The target is a BON domain-containing protein from Bacteroidota.

Target sequence: MKGKIKIKVLEHLDKKWMNCFEGMEISYEGNNTILSGDIKDEAHLHGILNQIRDLNLKIISLNPSEK

Starting antibody Fv, with heavy (HC) and light (LC) chains each numbered sequentially: VH: EVHLQQSGPELVKPGASVKMSCKTSGYNFDDANIHWMKQSHGKSLEWIGGINPAIDRTTYNQKFKVRATLTVGRSSSTAYMDLRSLTSEDSAVYYCVRRGYLGGKFTSVWGAGTTVTVSS VL: DIVLTQSPGSLTVSLGQRATISCRASESLTDYGDNLLHWYQQKPGQSPKLLIYRASILQFGIPARFNGSGSGTDFALTINPVEADDVATYFCQQVLQQPKTFGGGTKLEIK

Here is the predicted structure of the unmutated complex.
């Protein structure tokens, strides 16, 4: 997968957490965090997802954002 | 080359605490999580917990949360596990593991393990 | 906690034969189309080594005779053909949710 995505995570993450998610920026929707960025390749995406799971965060949704 | 150097064996009495170390090299310490695993003799592995060095966030298996503390020394690229109130059931080999993506590749690098023996 | 049940507990095969190790999860390990299960090999006296991640992806440097398959709750590790170097214990691990539990292990021996 390549292109712009948004990943919604169940937890309000401090902005310093951007450093844990290569190429992603943090914004918010209510008490949830939106990770937004350009995915370079499959390995980049799975690295982000692996990190989310390793930090015990729950993924609410994963959507392309090209629209 | 990624390498994880674990501290030497520990022989302790019931009720004691141990603090073991995991010195890393060959990568930027902040770029990956360190996980800790327990393997009792002749048994399977148990995940104890993990720590992200960059933001000092820890996650724990609830079974170990009261007695285990994961920390890092970022300036020394070293992860630590303090395990308290030991019983004979804590006699095991304890591994530190760097697991995650580096340079677009998923890797899993294990230390050689720290053997803890709790004498009755 | 997600329970992983491996079978068989031990397996004896001849050189050149196929070995198949099963790992069954108490809950589905599929999340966003991904199967969050890893396979490890542990040779006697050594630390575990990653063989396969995300159920079916071969780790770099691992021979193609190792193959992972399955989805949902049922997973398998297949070794074909079995070689002498494969004498080890094999573990599955789920990484979907904490605690990140392991299977009980399967010891592979050569006849």
């Amino acid at each position: 997968m390549k292109g712009k995505i948004k990943i919604k995570v169940l937890e309000h993450l401090d902005k310093k957490w951007m450093n844990c998610f290569e190429g992603m920026e943090i914004s918010y929707e209510g008490n949830n965090t939106i990770l937004s960025g350009d995915i370079k390749d499959e390995a980049h995406l799975h690295g982000i997802l692996n990190q989310i799971r390793d930090l015990n965060l729950k993924i609410i949704s994963l959507n392309p954002s090209e629209k | 080359e990624v390498h994880l150097q674990q501290s030497g064996p520990e022989l302790v009495k019931p009720g004691a605490s141990v603090k073991m170390s995991c010195k890393t090299s060959g990568y930027n310490f902040d770029d990956a999580n360190i996980h800790w695993m327990k393997q009792s003799h002749g048994k399977s592995l148990e995940w104890i917990g993990g720590i992200n060095p960059a933001i000092d966030r820890t996650t724990y298996n609830q079974k170990f949360k009261v007695r285990a503390t994961l920390t890092v020394g970022r300036s020394s690229s070293t992860a630590y596990m303090d395990l308290r109130s030991l019983t004979s059931e804590d006699s095991a080999v304890y591994y530190c593991v760097r697991r995650g993506y580096l340079g677009g590749k998923f890797t899993s690098v294990w230390g050689a393990g720290t053997t803890v023996t709790v004498s009755s | 906690d997600i329970v992983l049940t491996q079978s068989p507990g031990s397996l004896t095969v001849s050189l050149g034969q196929r070995a198949t190790i099963s790992c069954r999860a108490s809950e589905s390990l599929t999340d966003y189309g991904d199967n969050l299960l890893h396979w490890y090999q542990q040779k006697p006296g050594q630390s575990p080594k990653l063989l396969i991640y995300r159920a079916s992806i071969l780790q770099f440097g691992i021979p193609a005779r190792f193959n992972g398959s399955g989805s949902g709750t049922d997973f398998a590790l297949t070794i074909n053909p079995v070689e002498a170097d494969d004498v080890a214990t094999y573990f599955c691990q789920q990484v979907l949710q904490q605690p990140k539990t392991f299977g009980g292990g399967t010891k592979l021996e050569i006849k």

All structures and binding effects here are computed predictions rather than measurements.

## Step 1

Would you keep HC N33L + LC D31R + LC D34F + LC R54L or drop it?

Prediction: Drop it; binding falls far below that of the parent sequence, the best design so far. HC Asn33 (CDR-H1) hydrogen-bonds to target Gln51 and Asp54, LC Asp31 (CDR-L1) salt-bridges target Arg53, and LC Arg54 (CDR-L2) hydrogen-bonds to target His46, which LC Asp34 grazes. The variant cannot be placed reliably, but removing these polar partners plausibly hurts.

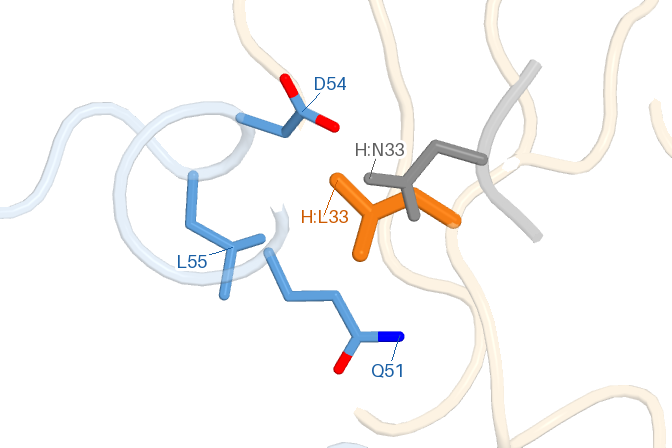
HC N33L near target Gln51, Asp54 and Leu55, with the old side chain gray, the new one orange and the target blue. In every panel, a dashed line is a polar contact in that particular model; the discussion ignores those that don't recur across predictions.

## Step 2

Consider HC R57Y + HC F106L + LC Y32D + LC R54Y. Does it raise, lower or preserve binding?

Prediction: Lowers it sharply, leaving the pose uncertain. HC Arg57 (CDR-H2) salt-bridges target Glu11 and lies against Trp17 and Leu55. LC Tyr32 covers target Ile59, Ser61 and Leu62. Losing either role could matter, as could replacing LC Arg54; HC Phe106 only skims target Asn50.

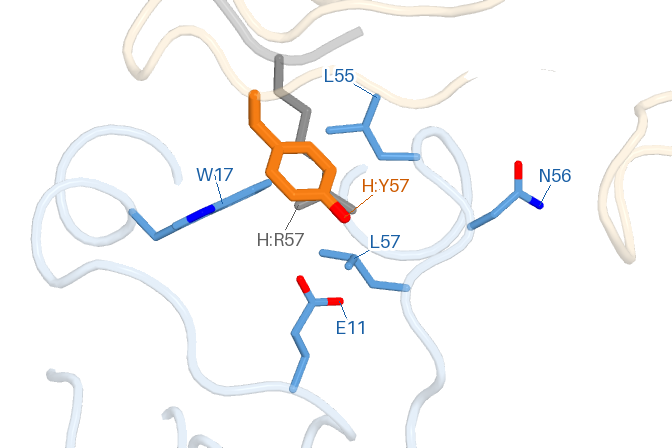
HC R57Y near target Glu11, Trp17 and Leu55.

## Step 3

True or false: LC D31L + LC L36H would boost affinity.

Prediction: False; affinity drops steeply, with no dependable pose. Both original residues meet target Arg53, LC Asp31 through charge and LC Leu36 through nonpolar contact. Leucine at 31 cannot form the salt bridge, a likely cost.

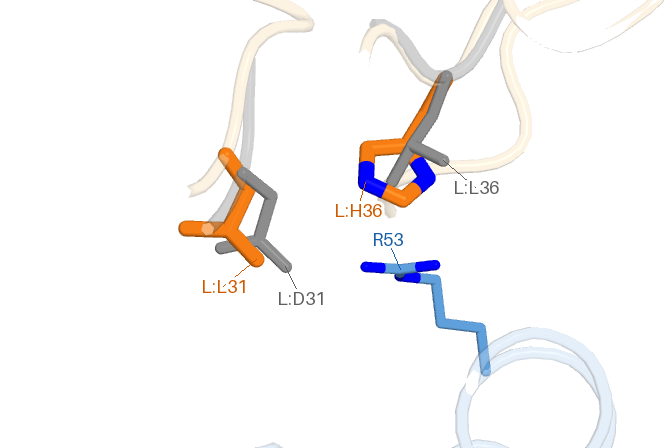
LC D31L + LC L36H, overlaid on the parent pose beside target Arg53.

## Step 4

Would you keep HC N33Q + LC I57T or drop it?

Prediction: Drop it; binding suffers badly, and the pose is unresolved. LC Ile57 has no lasting target contact, so suspicion falls on HC position 33. Glutamine retains the amide but may be too long to fit beside target Gln51 and Asp54.

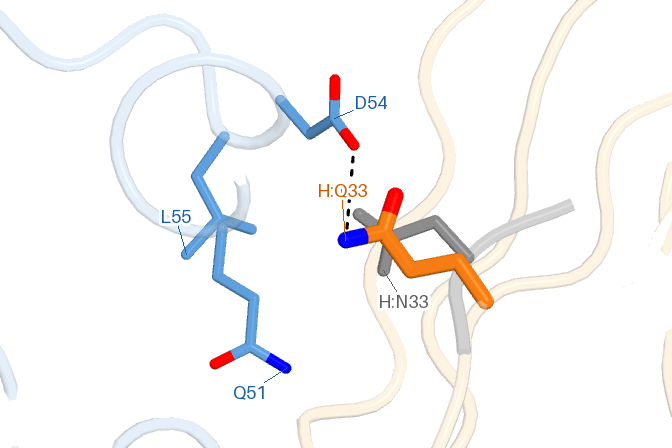
HC N33Q near target Gln51, Asp54 and Leu55.

## Step 5

Consider HC N33K + HC I55W + LC Y32F + LC R54V. Does binding rise, fall or hold?

Prediction: It falls. HC Ile55 rests against target Trp17 and Cys20, where tryptophan may crowd. Phenylalanine lacks the hydroxyl of LC Tyr32, which hydrogen-bonds to the target backbone at Ile60 and Ser61. HC Asn33 and LC Arg54 also go, and without a trustworthy pose the cause stays open.

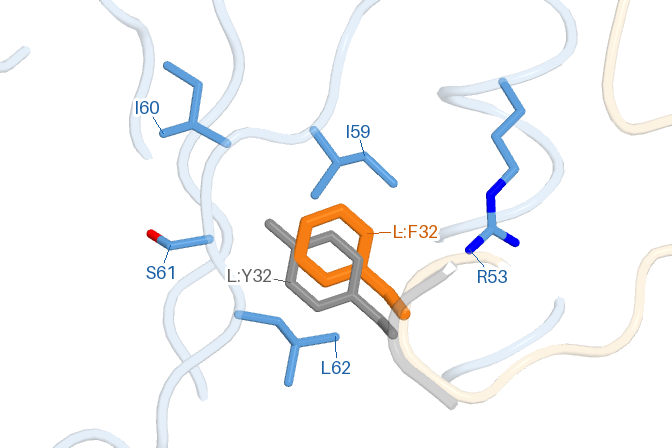
LC Y32F near target Ile59, Ile60, Ser61 and Leu62.

## Step 6

True or false: HC Y101K + LC Y32D would boost affinity.

Prediction: False; affinity plunges, and no clear pose emerges. HC Tyr101 (CDR-H3) lies against target His46 and Gly47, and LC Tyr32 against a largely hydrophobic patch. Charged side chains are probably poor replacements for these broad rings.

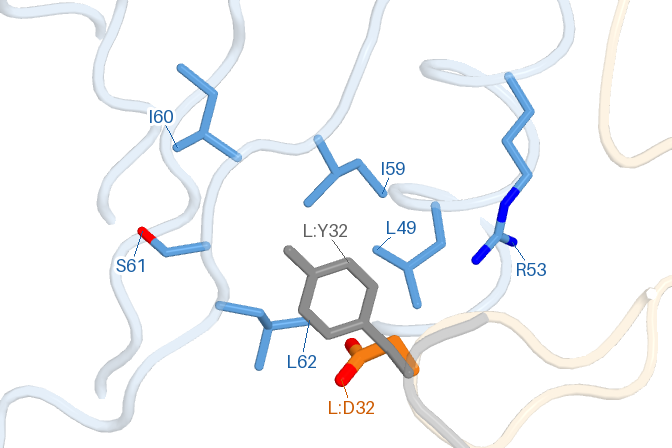
LC Y32D, overlaid on the parent pose near target Leu49, Ile59 and Leu62.

## Step 7

Would you keep HC R57G + LC D31R or drop it?

Prediction: Drop it; binding is far weaker and the pose doubtful. Glycine cannot reach target Glu11 or cover Trp17, while LC Arg31 would bring a like charge toward target Arg53.

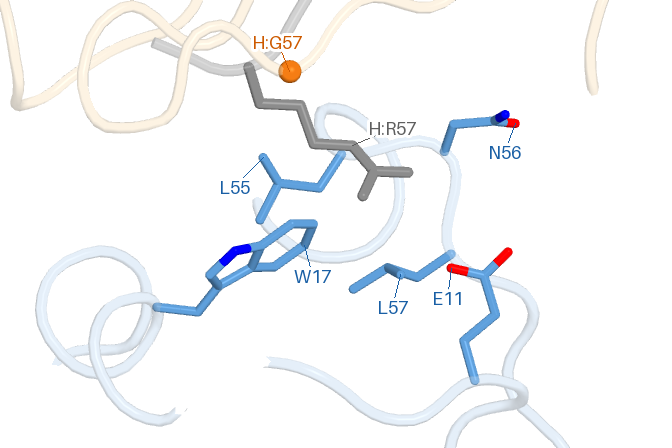
HC R57G near target Glu11, Trp17 and Leu55.

## Step 8

Consider HC N33Y + HC R57S. Does it raise, lower or preserve binding?

Prediction: Lowers it greatly, again without a reliable pose. Tyrosine may be too bulky beside target Gln51 and Asp54, and serine lacks the reach and charge to pair with target Glu11.

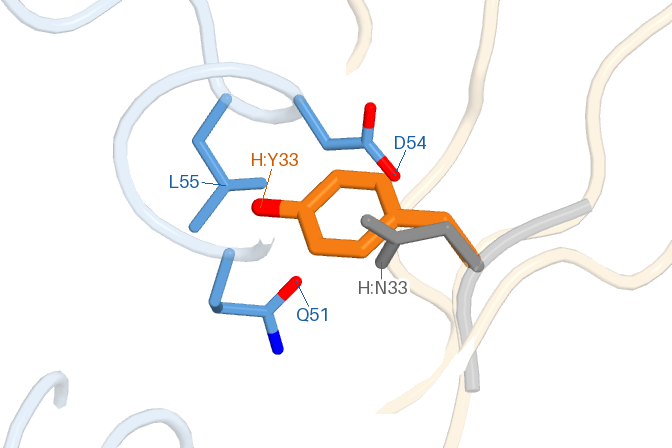
HC N33Y, overlaid on the parent pose near target Gln51, Asp54 and Leu55.

## Step 9

True or false: HC D30E + LC D31E would boost affinity.

Prediction: True; affinity goes up, and this becomes the parent sequence. LC Glu31 retains the salt bridge to target Arg53, while HC position 30 makes no lasting contact before or after. Glutamate's extra reach may help, but the contacts do not explain the gain.

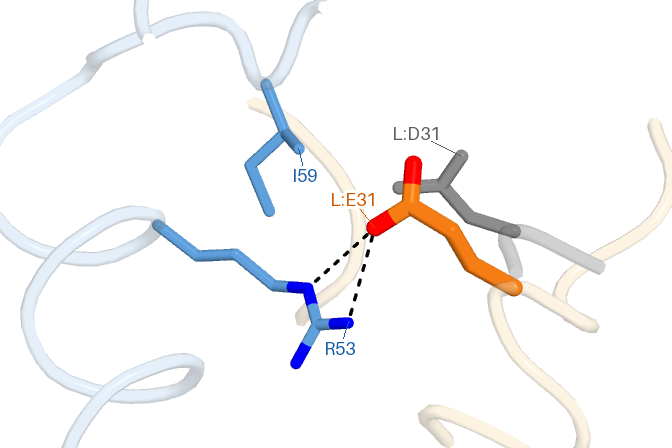
LC D31E near target Arg53 and Ile59.

## Step 10

Would you keep HC R57L + LC D34S or drop it?

Prediction: Drop it; binding suffers. HC Leu57 still touches target Trp17 and Leu55 but loses the Glu11 salt bridge and the hydrogen bond to Leu55's backbone. LC Asp34 now hydrogen-bonds to target His46, which serine only brushes. Nonpolar contact alone seems insufficient.

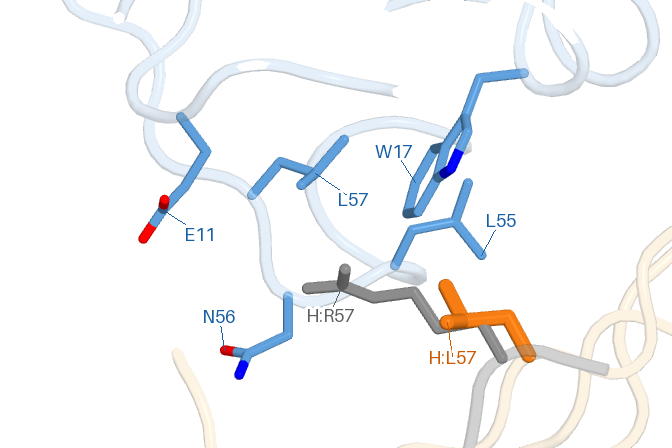
HC R57L near target Glu11, Trp17 and Leu55.

## Step 11

Consider HC R57K + HC Y101E + LC Y32G + LC K100R. Does binding rise, fall or hold?

Prediction: It falls sharply, and the pose shifts. HC Lys57 and LC Arg100 preserve salt bridges to target Glu11 and Asp54, respectively. However, HC Lys57 loses target Leu55, HC Glu101 loses His46, and LC Gly32 abandons Ile59 and Leu62. Charge pairing apparently cannot make up for lost packing.

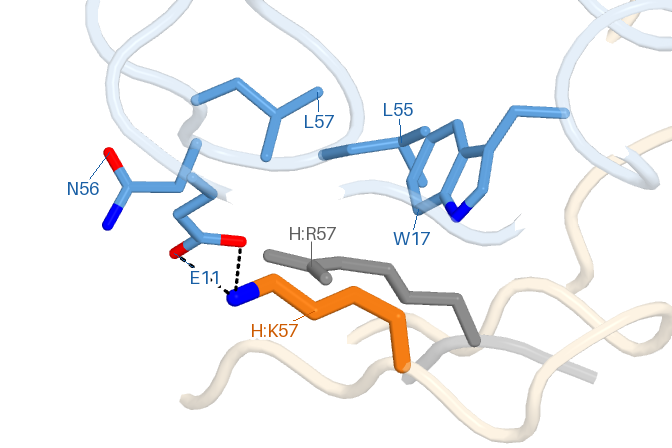
HC R57K near target Glu11, Trp17 and Leu55.

## Step 12

True or false: HC N52F + HC G100D would boost affinity.

Prediction: True; affinity rises, giving a new parent sequence. HC Asn52 (CDR-H2) touches target Leu55, whereas phenylalanine also reaches Cys20, plausibly filling a hydrophobic gap. HC Gly100 grazes target Asn50, and its replacement has no lasting contact. Meanwhile, HC Gly103 gains a backbone hydrogen bond to target Glu22, so either substitution could contribute.

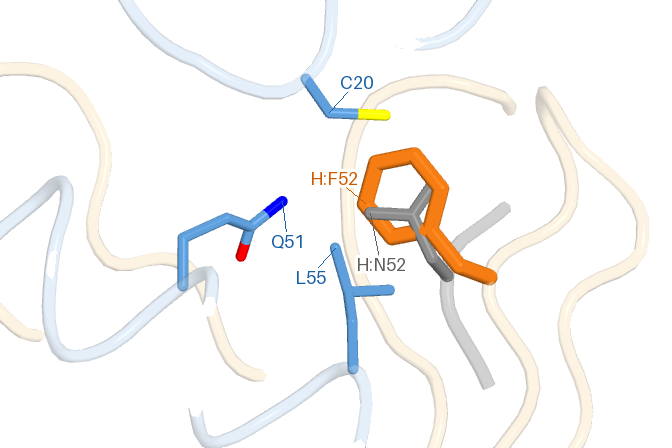
HC N52F near target Cys20, Gln51 and Leu55.

## Step 13

Would you keep HC L102Y + LC L36V + LC V95A + LC K100L or drop it?

Prediction: Keep it; binding improves, and it becomes the parent sequence. HC Tyr102 lies against target Glu22 as leucine did, LC Val36 eases away from target Arg53, and LC Ala95, like valine, only grazes it.

LC Leu100 (CDR-L3) gives up the salt bridge to target Asp54, and HC Asn33 and His35 lose their hydrogen bonds to it, but HC Arg99 takes over the charge pairing. This exchange may help, though no substitution is tested alone.

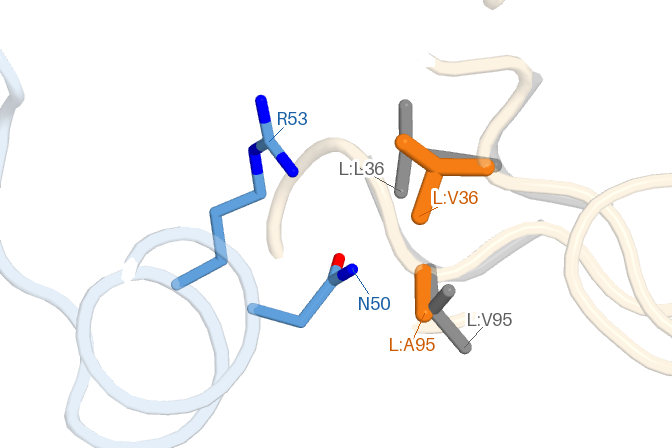
LC L36V + LC V95A near target Asn50 and Arg53.

## Step 14

Consider LC R54Q + LC Q98I. Does it raise, lower or preserve binding?

Prediction: Roughly preserves it, and the parent sequence stays. LC Gln54 loosens the contact with target His46. LC Ile98 still touches target Asn56 but loses hydrogen bonds to the Arg53 and Asp54 backbone. These contacts seem dispensable, unless the effects offset each other.

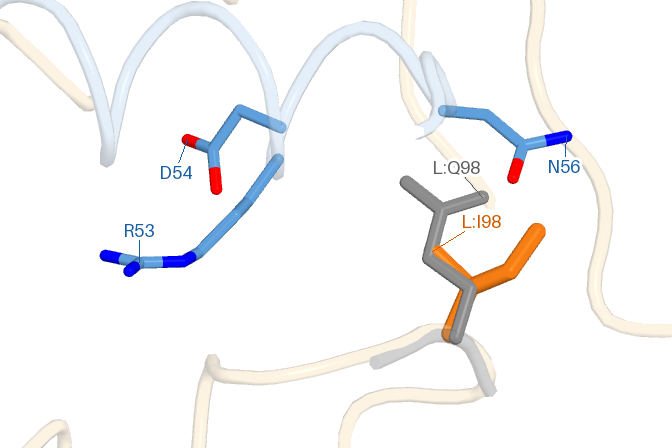
LC Q98I near target Arg53, Asp54 and Asn56.

## Step 15

True or false: HC G103K + LC D34Q would boost affinity.

Prediction: False; affinity goes down. HC Lys103 retains the backbone hydrogen bond to target Glu22. LC Asp34 by now salt-bridges target Arg53 and hydrogen-bonds to Asn50, whereas neutral glutamine keeps only the His46 contact, the likelier cause.

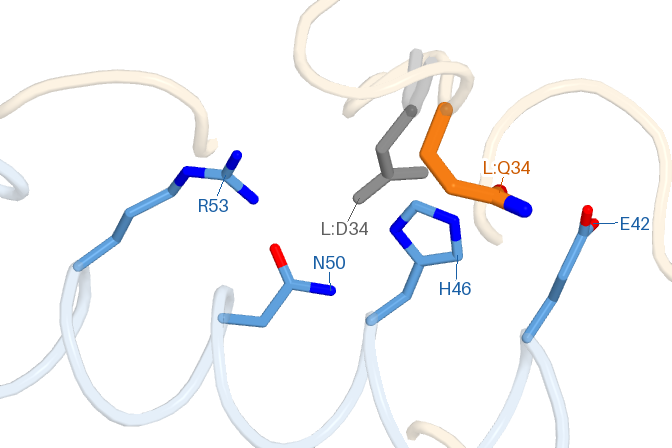
LC D34Q near target His46, Asn50 and Arg53.

## Step 16

Would you keep HC Y102I + LC Y32E + LC A95P + LC L96F or drop it?

Prediction: Drop it; binding weakens. LC Glu32 loses target Ile59 and sets a charge against Leu49 and Leu62. HC Ile102 only skims target Glu22, and LC Phe96 loosens leucine's contact with target Arg53, which position 95 still just grazes. Poorer packing probably accounts for the decline.

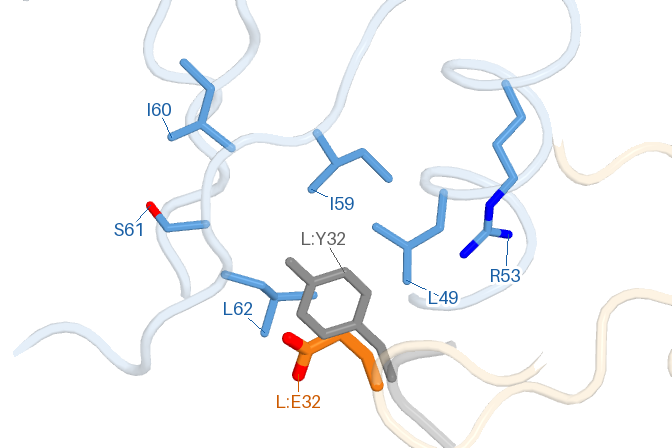
LC Y32E near target Leu49, Ile59 and Leu62.

## Step 17

Consider LC L96Y + LC Q98W. Does binding rise, fall or hold?

Prediction: It falls. The rings maintain contact with target Arg53 and Asn56, respectively, but LC Gln98's hydrogen bonds to the target backbone disappear. Since isoleucine loses those too without a net penalty, added bulk is the more plausible explanation.

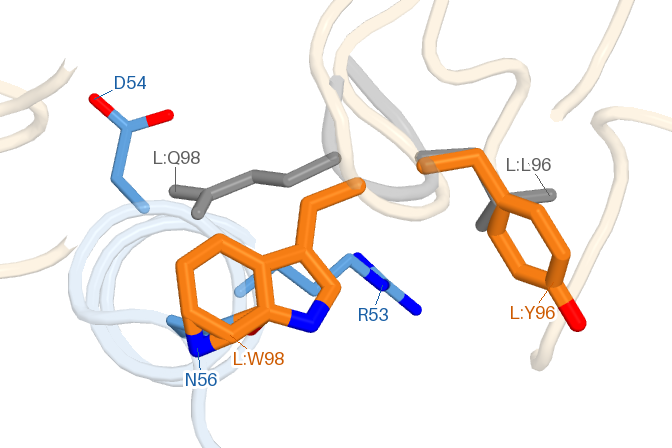
LC L96Y + LC Q98W near target Arg53, Asp54 and Asn56.

## The best design

The step 13 design is best, with a confidently modelled interface and predicted binding far better than at the start. It carries HC D30E + N52F + G100D + L102Y and LC D31E + L36V + V95A + K100L.

Final sequence: VH: EVHLQQSGPELVKPGASVKMSCKTSGYNFEDANIHWMKQSHGKSLEWIGGIFPAIDRTTYNQKFKVRATLTVGRSSSTAYMDLRSLTSEDSAVYYCVRRDYYGGKFTSVWGAGTTVTVSS VL: DIVLTQSPGSLTVSLGQRATISCRASESLTEYGDNVLHWYQQKPGQSPKLLIYRASILQFGIPARFNGSGSGTDFALTINPVEADDVATYFCQQALQQPLTFGGGTKLEIK

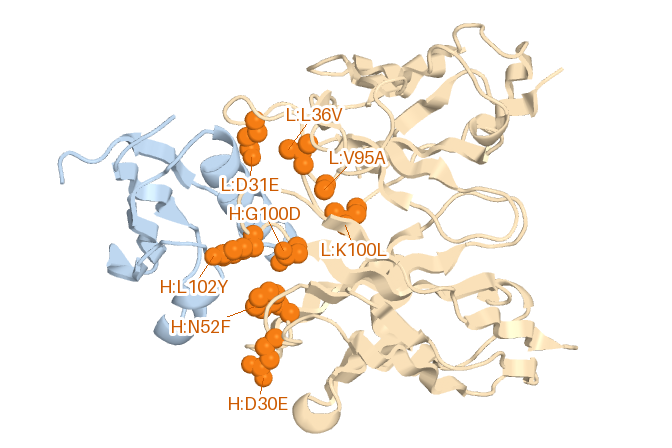
The final complex, with the target pale blue, the binder pale orange and substituted side chains as orange spheres.

## What this target wants

The predictions favor complementary charges: acids at LC 31 and 34 for target Arg53, arginine at HC 57 for target Glu11, and arginine at HC 99 for target Asp54. A compact asparagine at HC 33 suits target Gln51.

They also favor broad packing. HC Phe52 and Ile55 cover the target patch formed by Trp17, Cys20 and Leu55, and LC Tyr32 covers Leu49, Ile59 and Leu62. HC Tyr101 lies along the target helix from Gly47 to Asp54, with HC Tyr102 against Glu22.

They disfavor removing those charges, enlarging HC 33, replacing LC Tyr32 or HC Tyr101 with charged or tiny residues, and putting large rings at LC 96 and 98. Because every substitution comes with others, each single-position preference remains an inference.